# Fitting a nanobody to a putative esterase

A surface that mixes nonpolar side chains, charged groups and exposed backbone poses a chemical problem: a binder must cover the oily parts while replacing the hydrogen bonds that polar groups made with water. The site considered here, on a putative esterase from Dietzia timorensis, spread this mixture across helices, strands and loops. Every structure and binding outcome below came from computation, and none from measurement.

Target sequence: MDDRVRQEFLEMTKNTENLGSTLGFEYVEAGPDSVVIDVPVTAKLHQPVGIVHGGVYAAIAEEVASVAGQTWLGDRGNVVGVNNNTDFLRSVSEGTLRAVGTPIHRGRSQQLWRVEISDASGRVLATSQVRLANLTPKA

Starting nanobody: EVQLVESGGGLVQAGGSLRLSCAASGSISSFYAVGWYRQAPGKQRVVVASIDMDGIINYSNSVKGRFTISRDNAKNTVYLQMNSLKPEDTAVYYCWLARGTVLGYWGQGTQVTVSS

The predicted pose of the binder on its target:
């Protein structure tokens, strides 16, 4: 996928009603081998006792892996999510979350991505493996 | 690379009809979904209609029964037939082709204005 088209898509989606714009995902890098996003913590991301809701980490991981996997696959097919396994390691109530997606496996029919989510000091808050399917268009 | 060019917008009185077209420079049959978004002044862009790779068609509740999406894979063109237009349908309409669930291509948009 052309970097210009990807940049135009990411810019357009921040002005579109969707989960990423709702949760405040801010793209730092979006390439075939790495995706990095920042997510400023606001009260809307909290669970009722005031720490970031665990589901936020899973949503971040799904977004990061999906963008990375589709960027790598390019026009060869369509990436869809299959499984998201997220482990929650530390809690936070403020600051900015940084998520980094890197590949574990990129095959013909499936991909597996590691997503690590950290605070500003580099402490890992959550880690995820996201499995993707590569849906190949018929000839 | 796929380029998208929308056409068919314009000024129409309430109750009228317009047909939007979106010509793609490459195959549209290989995409996860094709569709139309719209953005009204001061609002976020929202889905209007889509056709997914299995041929399943979805409409937003605000246009269901009035708008019809279709595509012609041989001509690489997506259409939106808009009937019984209302002033609240006034927006810039964007064609889109989804690559997977998170990326894709967008056109420059075509203005639709519905006067009362």
């Amino acid at each position: 996928m052309d970097d210009r088209v990807r940049q135009e898509f990411l810019e357009m989606t921040k002005n579109t009603e969707n989960l990423g714009s709702t949760l405040g995902f801010e793209y730092v890098e979006a390439g075939p081998d790495s995706v990095v996003i920042d997510v400023p913590v606001t009260a809307k991301l909290h669970q009722p006792v005031g720490i970031v809701h665990g589901g936020v980490y899973a949503a971040i991981a799904e977004e990061v892996a999906s963008v990375a996997g589709q960027t790598w696959l390019g026009d060869r097919g369509n990436v869809v999510g299959v499984n998201n396994n997220t482990d929650f390691l530390r809690s936070v109530s403020e600051g900015t979350l940084r998520a980094v997606g890197t590949p574990i496996h990129r095959g013909r029919s499936q991909q597996l991505w590691r997503v690590e989510i950290s605070d500003a000091s580099g402490r890992v808050l959550a880690t995820s493996q996201v499995r993707l399917a590569n849906l190949t268009p018929k000839a | 690379e796929v380029q998208l060019v929308e056409s068919g917008g314009g000024l129409v009185q309430a109750g009228g009809s317009l047909r939007l077209s979106c010509a793609a420079s490459g195959s549209i049959s290989s995409f996860y979904a094709v569709g139309w978004y719209r953005q009204a002044p001061g609002k976020q862009r929202v889905v209007v209609a889509s056709i997914d790779m299995d041929g399943i068609i979805n409409y937003s509740n605000s246009v269901k029964g009035r708008f019809t999406i279709s595509r012609d894979n041989a001509k690489n063109t997506v259409y939106l037939q808009m009937n019984s237009l209302k002033p609240e349908d006034t927006a810039v309409y964007y064609c889109w082709l989804a690559r997977g669930t998170v990326l894709g291509y967008w056109g420059q948009g075509t203005q639709v204005t519905v006067s009362s």

Residues were numbered sequentially along each chain, without an antibody numbering scheme. Each design was compared with the working design, the best so far, which was initially the starting nanobody. CDR1, CDR2 and CDR3 denote its binding loops.

## Design 1: V102->A

The CDR3 substitution V102->A greatly reduced predicted binding. Valine had rested against target helix residues S66 and V67. The variant could not be placed reliably, but alanine was probably too short to preserve that packing.

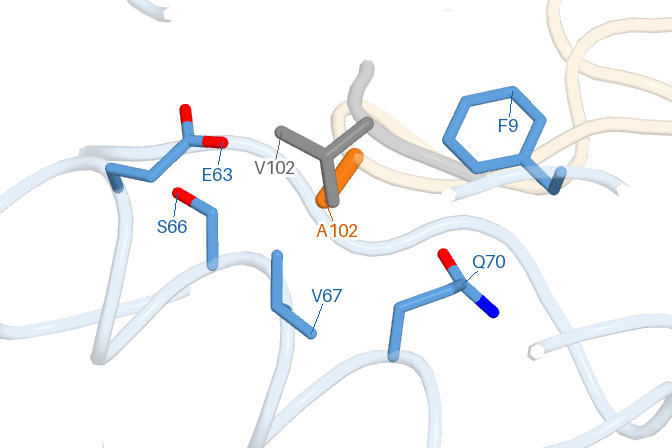
V102->A overlaid on the earlier pose near target S66 and V67, with the old side chain gray, the new one orange and target residues blue. In every panel, a dashed line is a polar contact in that particular model; the discussion ignores those that don't recur across predictions.

## Design 2: G100->L

Predicted binding fell sharply with G100->L in CDR3. The glycine backbone had hydrogen-bonded to target Q70 and N78. No dependable arrangement emerged for leucine, whose bulk may have prevented that close approach.

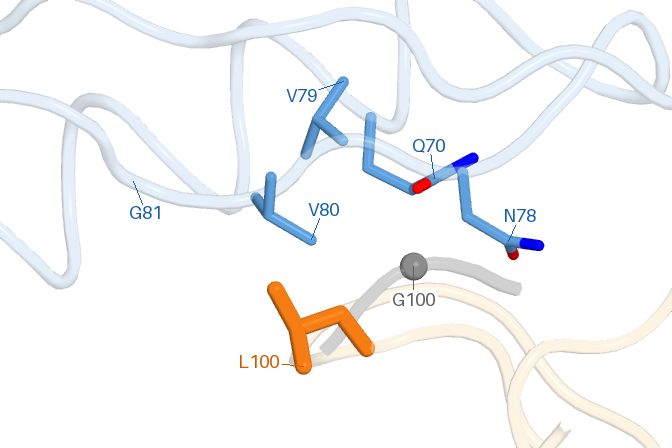
G100->L beside target Q70, N78 and V79.

## Design 3: R99->S

R99->S in CDR3 was predicted to diminish binding greatly. Arginine had formed a salt bridge with target D75, hydrogen-bonded to N78 and lain against M1, Q70 and D75. Serine's contacts were uncertain, but it lacked the charge and probably the reach to replace these.

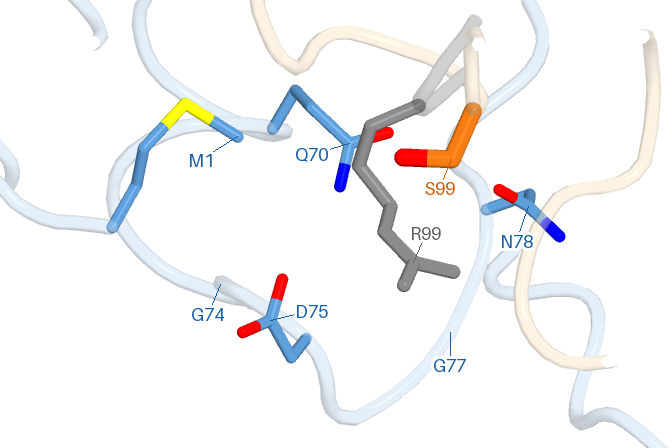
R99->S superimposed on the earlier pose, with target Q70, D75 and N78.

## Design 4: F31->V and Y105->F

Together, F31->V in CDR1 and Y105->F in CDR3 reduced predicted binding. Binder F31 had only grazed target N78, whereas binder Y105 had contacted target V5 and hydrogen-bonded to D75. Losing the tyrosine hydroxyl was a plausible cost, although the paired changes and an uncertain complex left the cause open.

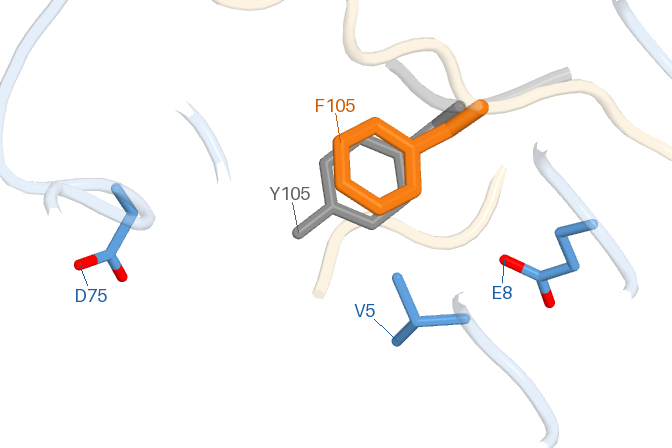
Y105->F with target V5, E8 and D75.

## Design 5: M53->L

With M53->L in CDR2, predicted binding was reduced. Methionine had leaned on L135 in a target strand. Leucine's placement was unresolved; although also nonpolar, its branched shape may have fitted less well than flexible methionine.

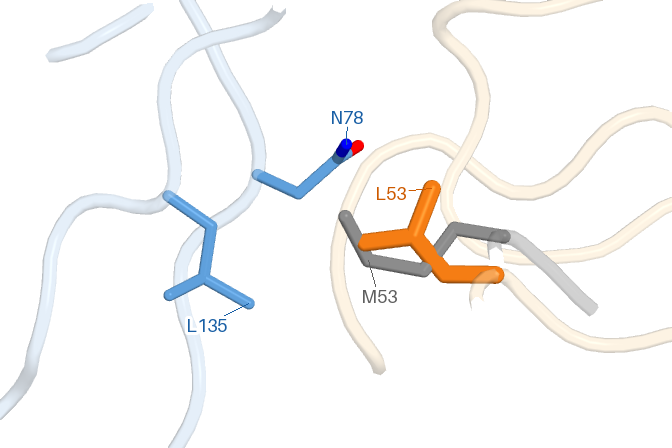
M53->L near target N78 and L135.

## Design 6: L103->V and Y105->N

The CDR3 pair L103->V and Y105->N caused a large reduction in predicted binding. Leucine had nestled among target M1, F9, Q70 and T71, while tyrosine had engaged target V5 and D75. Both replacements were smaller and may have left nonpolar surface uncovered, but no reliable complex was available to show this.

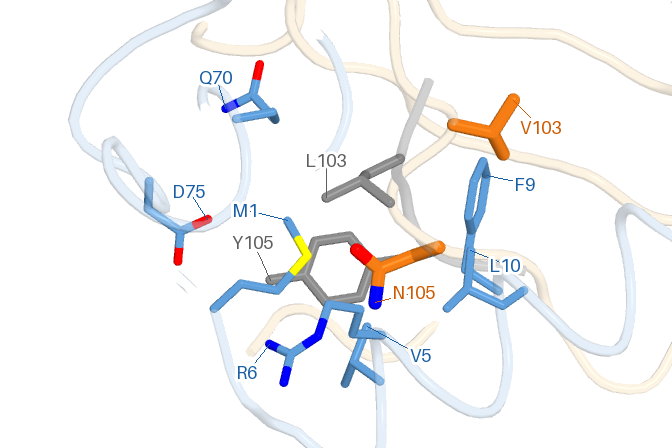
L103->V and Y105->N laid over the earlier pose, with target M1, V5, F9, Q70 and D75.

## Design 7: S30->G

S30->G in CDR1 was predicted to diminish binding. Serine had touched target P137 and made a backbone hydrogen bond with target N78. The new contacts were unclear, but glycine offered no side chain for packing and may have loosened the loop.

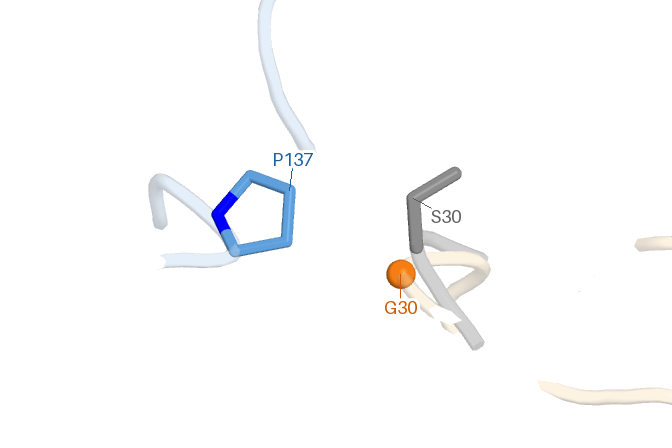
S30->G next to target P137.

## Design 8: G100->S and V102->L

Combining G100->S and V102->L in CDR3 strongly reduced predicted binding. Glycine had bonded to target Q70 and N78, and valine had covered target S66 and V67. Added bulk at either position could have disturbed the fit; the poorly defined complex did not distinguish them.

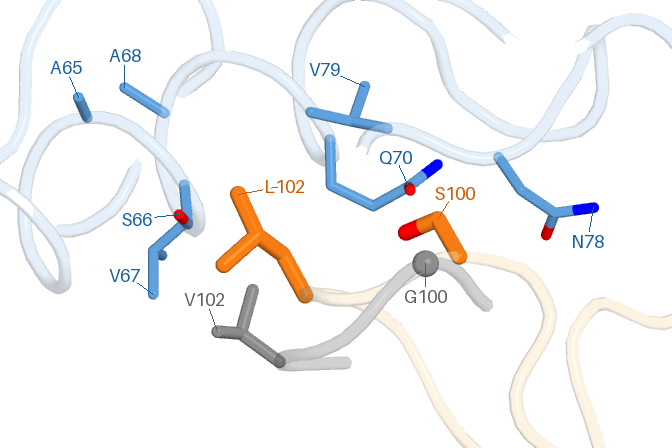
G100->S and V102->L overlaid on the earlier pose near target S66, V67, Q70 and N78.

## Design 9: F31->W

Predicted binding was reduced by F31->W in CDR1. Phenylalanine had made only marginal contact with target N78, and tryptophan could not be located with confidence. The contacts did not explain this loss.

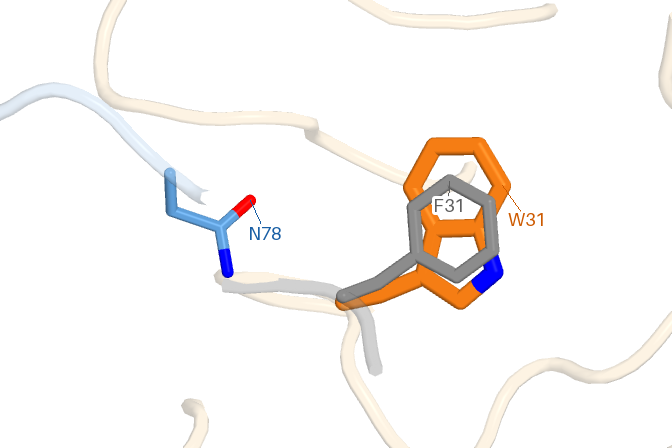
F31->W beside target N78.

## Design 10: Y32->H and G104->I

Y32->H in CDR1 with G104->I in CDR3 was predicted to diminish binding severely. Tyrosine had lain against target N78 and V80, with a backbone hydrogen bond to N78; glycine had just brushed target V5 and F9. A smaller ring or a crowded CDR3 might have been responsible, but the variant's orientation was uncertain.

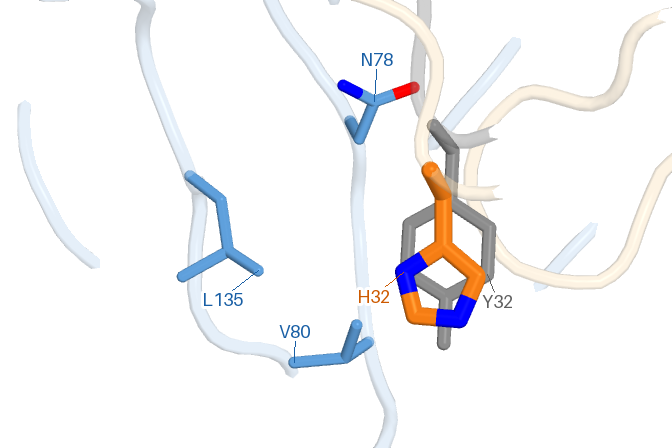
Y32->H with target N78, V80 and L135.

## Design 11: G100->V

The substitution G100->V greatly reduced predicted binding. Valine branches close to the backbone and restricts its angles, which may have disrupted the bonds glycine made to target Q70 and N78. Its own contacts remained undetermined.

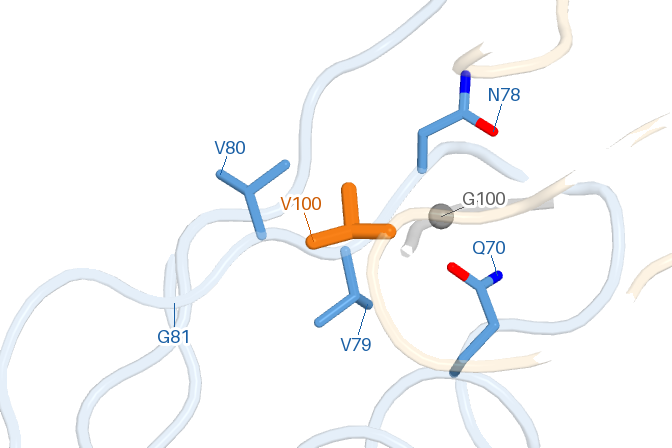
G100->V superimposed on the earlier pose beside target Q70, N78 and V79.

## Design 12: G100->T

G100->T reduced predicted binding, though less severely than valine had. Threonine is similarly branched and may likewise have hindered backbone bonding to target Q70 and N78. Without a trustworthy placement, the milder loss went unexplained.

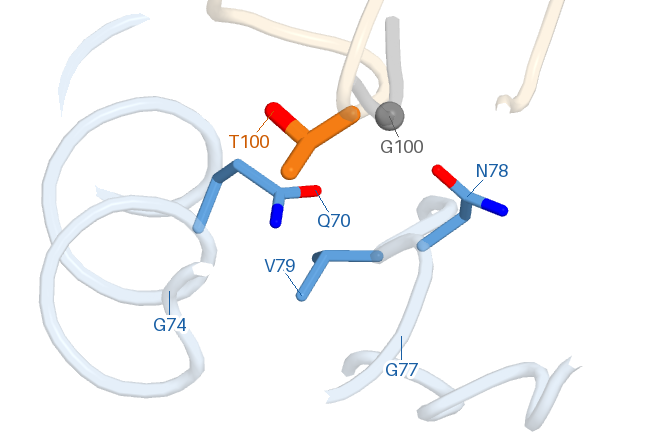
G100->T laid over the earlier pose near target Q70, G77 and N78.

## Design 13: S30->I and Y32->M

A steep drop in predicted binding followed the CDR1 substitutions S30->I and Y32->M. Both original residues had made backbone hydrogen bonds with target N78, with serine also meeting target P137 and tyrosine target V80. The new geometry was unreliable, leaving isoleucine's bulk and the missing aromatic ring as possible causes.

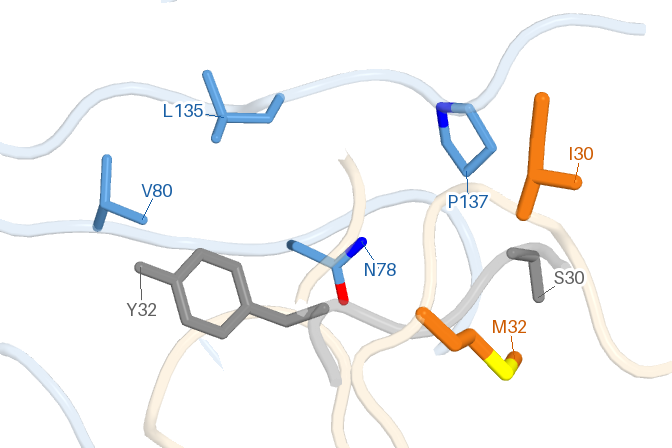
S30->I and Y32->M overlaid on the earlier pose, with target N78, V80 and P137.

## Design 14: G100->S

On its own, G100->S greatly reduced predicted binding. It could therefore have accounted for the loss in design 8, leaving the effect of V102->L unknown. Even small serine gave no well-defined complex, suggesting that bonding to target Q70 and N78 depended on glycine's minimal size or backbone freedom.

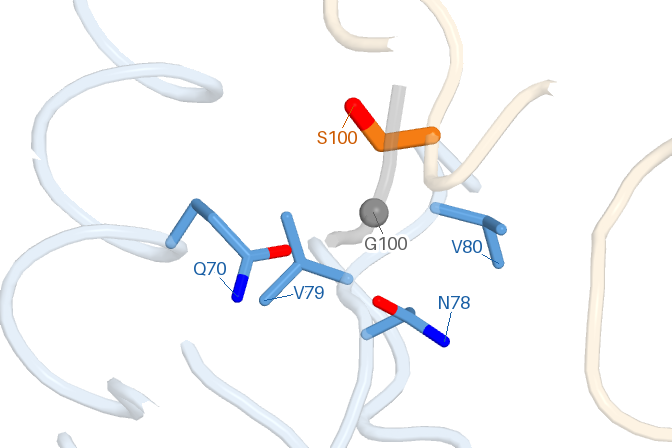
G100->S beside target Q70, N78, V79 and V80.

## Design 15: F31->L and G100->R

Predicted binding was much reduced by F31->L with G100->R. The pair altered a glancing contact with target N78 and the glycine that bonded to target Q70 and N78. No new contacts could be assigned, although the single substitutions made glycine's loss a likely contributor. The starting nanobody remained the working design.

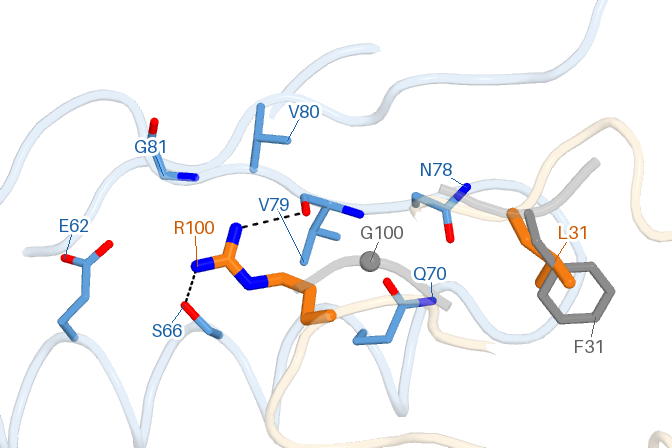
F31->L and G100->R with target E62, S66, Q70 and N78.

## Design 16: V102->R

V102->R in CDR3 was predicted to boost binding greatly. Arginine preserved valine's packing against target S66 and V67 and added a salt bridge to target E63. Its hydrocarbon stem apparently did valine's job while its positive tip reached a negative charge on the same helix. Elsewhere, binder S29 gained a hydrogen bond to the backbone of target A139. This variant became the working design.

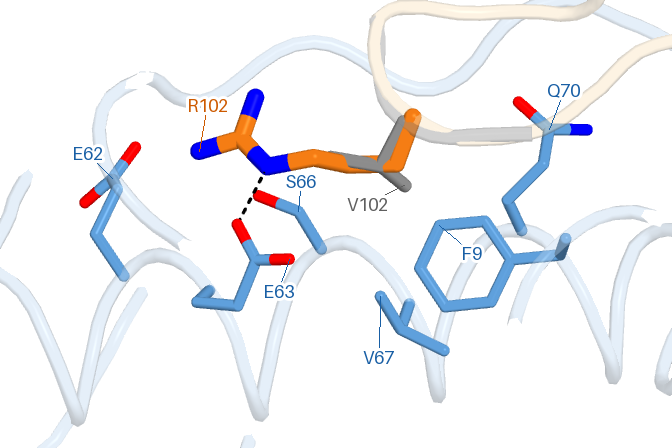
V102->R near target E62, E63, S66 and V67.

## Design 17: S30->T and A98->G

Adding S30->T in CDR1 and A98->G in CDR3 improved predicted binding. Threonine retained serine's backbone hydrogen bond with target N78 and its contact with target P137, while glycine, like alanine, scarcely met N78. Binder E1 gained contact with target V5, but binder S29 lost its bond to target A139, and binder R99 no longer rested on target M1.

These exchanges did not clearly explain the gain. A subtle adjustment of the loops was possible, and neither substitution could be credited alone. Both joined V102->R in the working design.

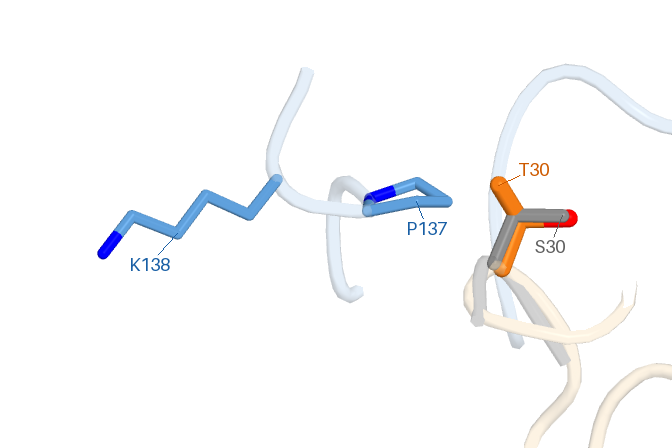
S30->T beside target P137 and K138.

## Design 18: F31->S and T101->L

F31->S in CDR1 and T101->L in CDR3 together reduced predicted binding sharply. Phenylalanine had skimmed target N78, and threonine had formed a backbone-to-backbone hydrogen bond with target V79. Leucine could in principle make that bond, so altered loop shape from either substitution was a possible cause. The complex was too uncertain to tell, and neither was kept.

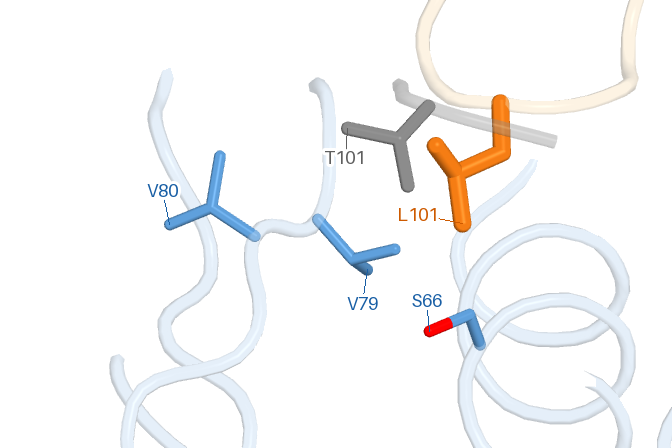
T101->L with target S66, V79 and V80.

## The resulting nanobody

Design 17 was the best overall, carrying S30->T, A98->G and V102->R. Its predicted binding was greatly improved over the start, and its interface was modelled with moderate confidence.

Final sequence: EVQLVESGGGLVQAGGSLRLSCAASGSISTFYAVGWYRQAPGKQRVVVASIDMDGIINYSNSVKGRFTISRDNAKNTVYLQMNSLKPEDTAVYYCWLGRGTRLGYWGQGTQVTVSS

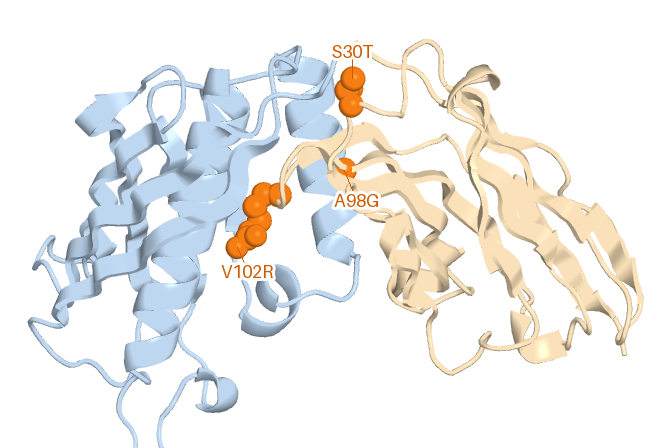
The final complex, with the target pale blue, the binder pale orange and the side chains that differ from the start as orange spheres.

## What this target wants from a binder

The predictions favored a CDR3 that combined charge pairing with close packing. Arginine at binder position 102 reached target E63 while covering S66 and V67, and binder R99 paired with target D75. Between them, binder G100 and T101 supplied backbone hydrogen bonds to target Q70, N78 and V79. The large side chains of binder L103 and Y105 covered the target's nonpolar patch around M1, V5 and F9, with the tyrosine also bonding to D75, although neither was changed alone.

In the other loops, the models favored a small hydroxyl-bearing residue at binder position 30 near target P137, phenylalanine at 31, tyrosine at 32 against target V80, and methionine at 53 against target L135. Binder framework residues Y37, Q44, R45, V46 and W106 extended the interface along the target from F9 to E17, but their preferences went untested.

The predictions argued against giving binder position 100 a side chain, shortening residue 99 or 102, or shrinking 103 and 105 together. They also urged caution with seemingly conservative substitutions such as M53->L and F31->W.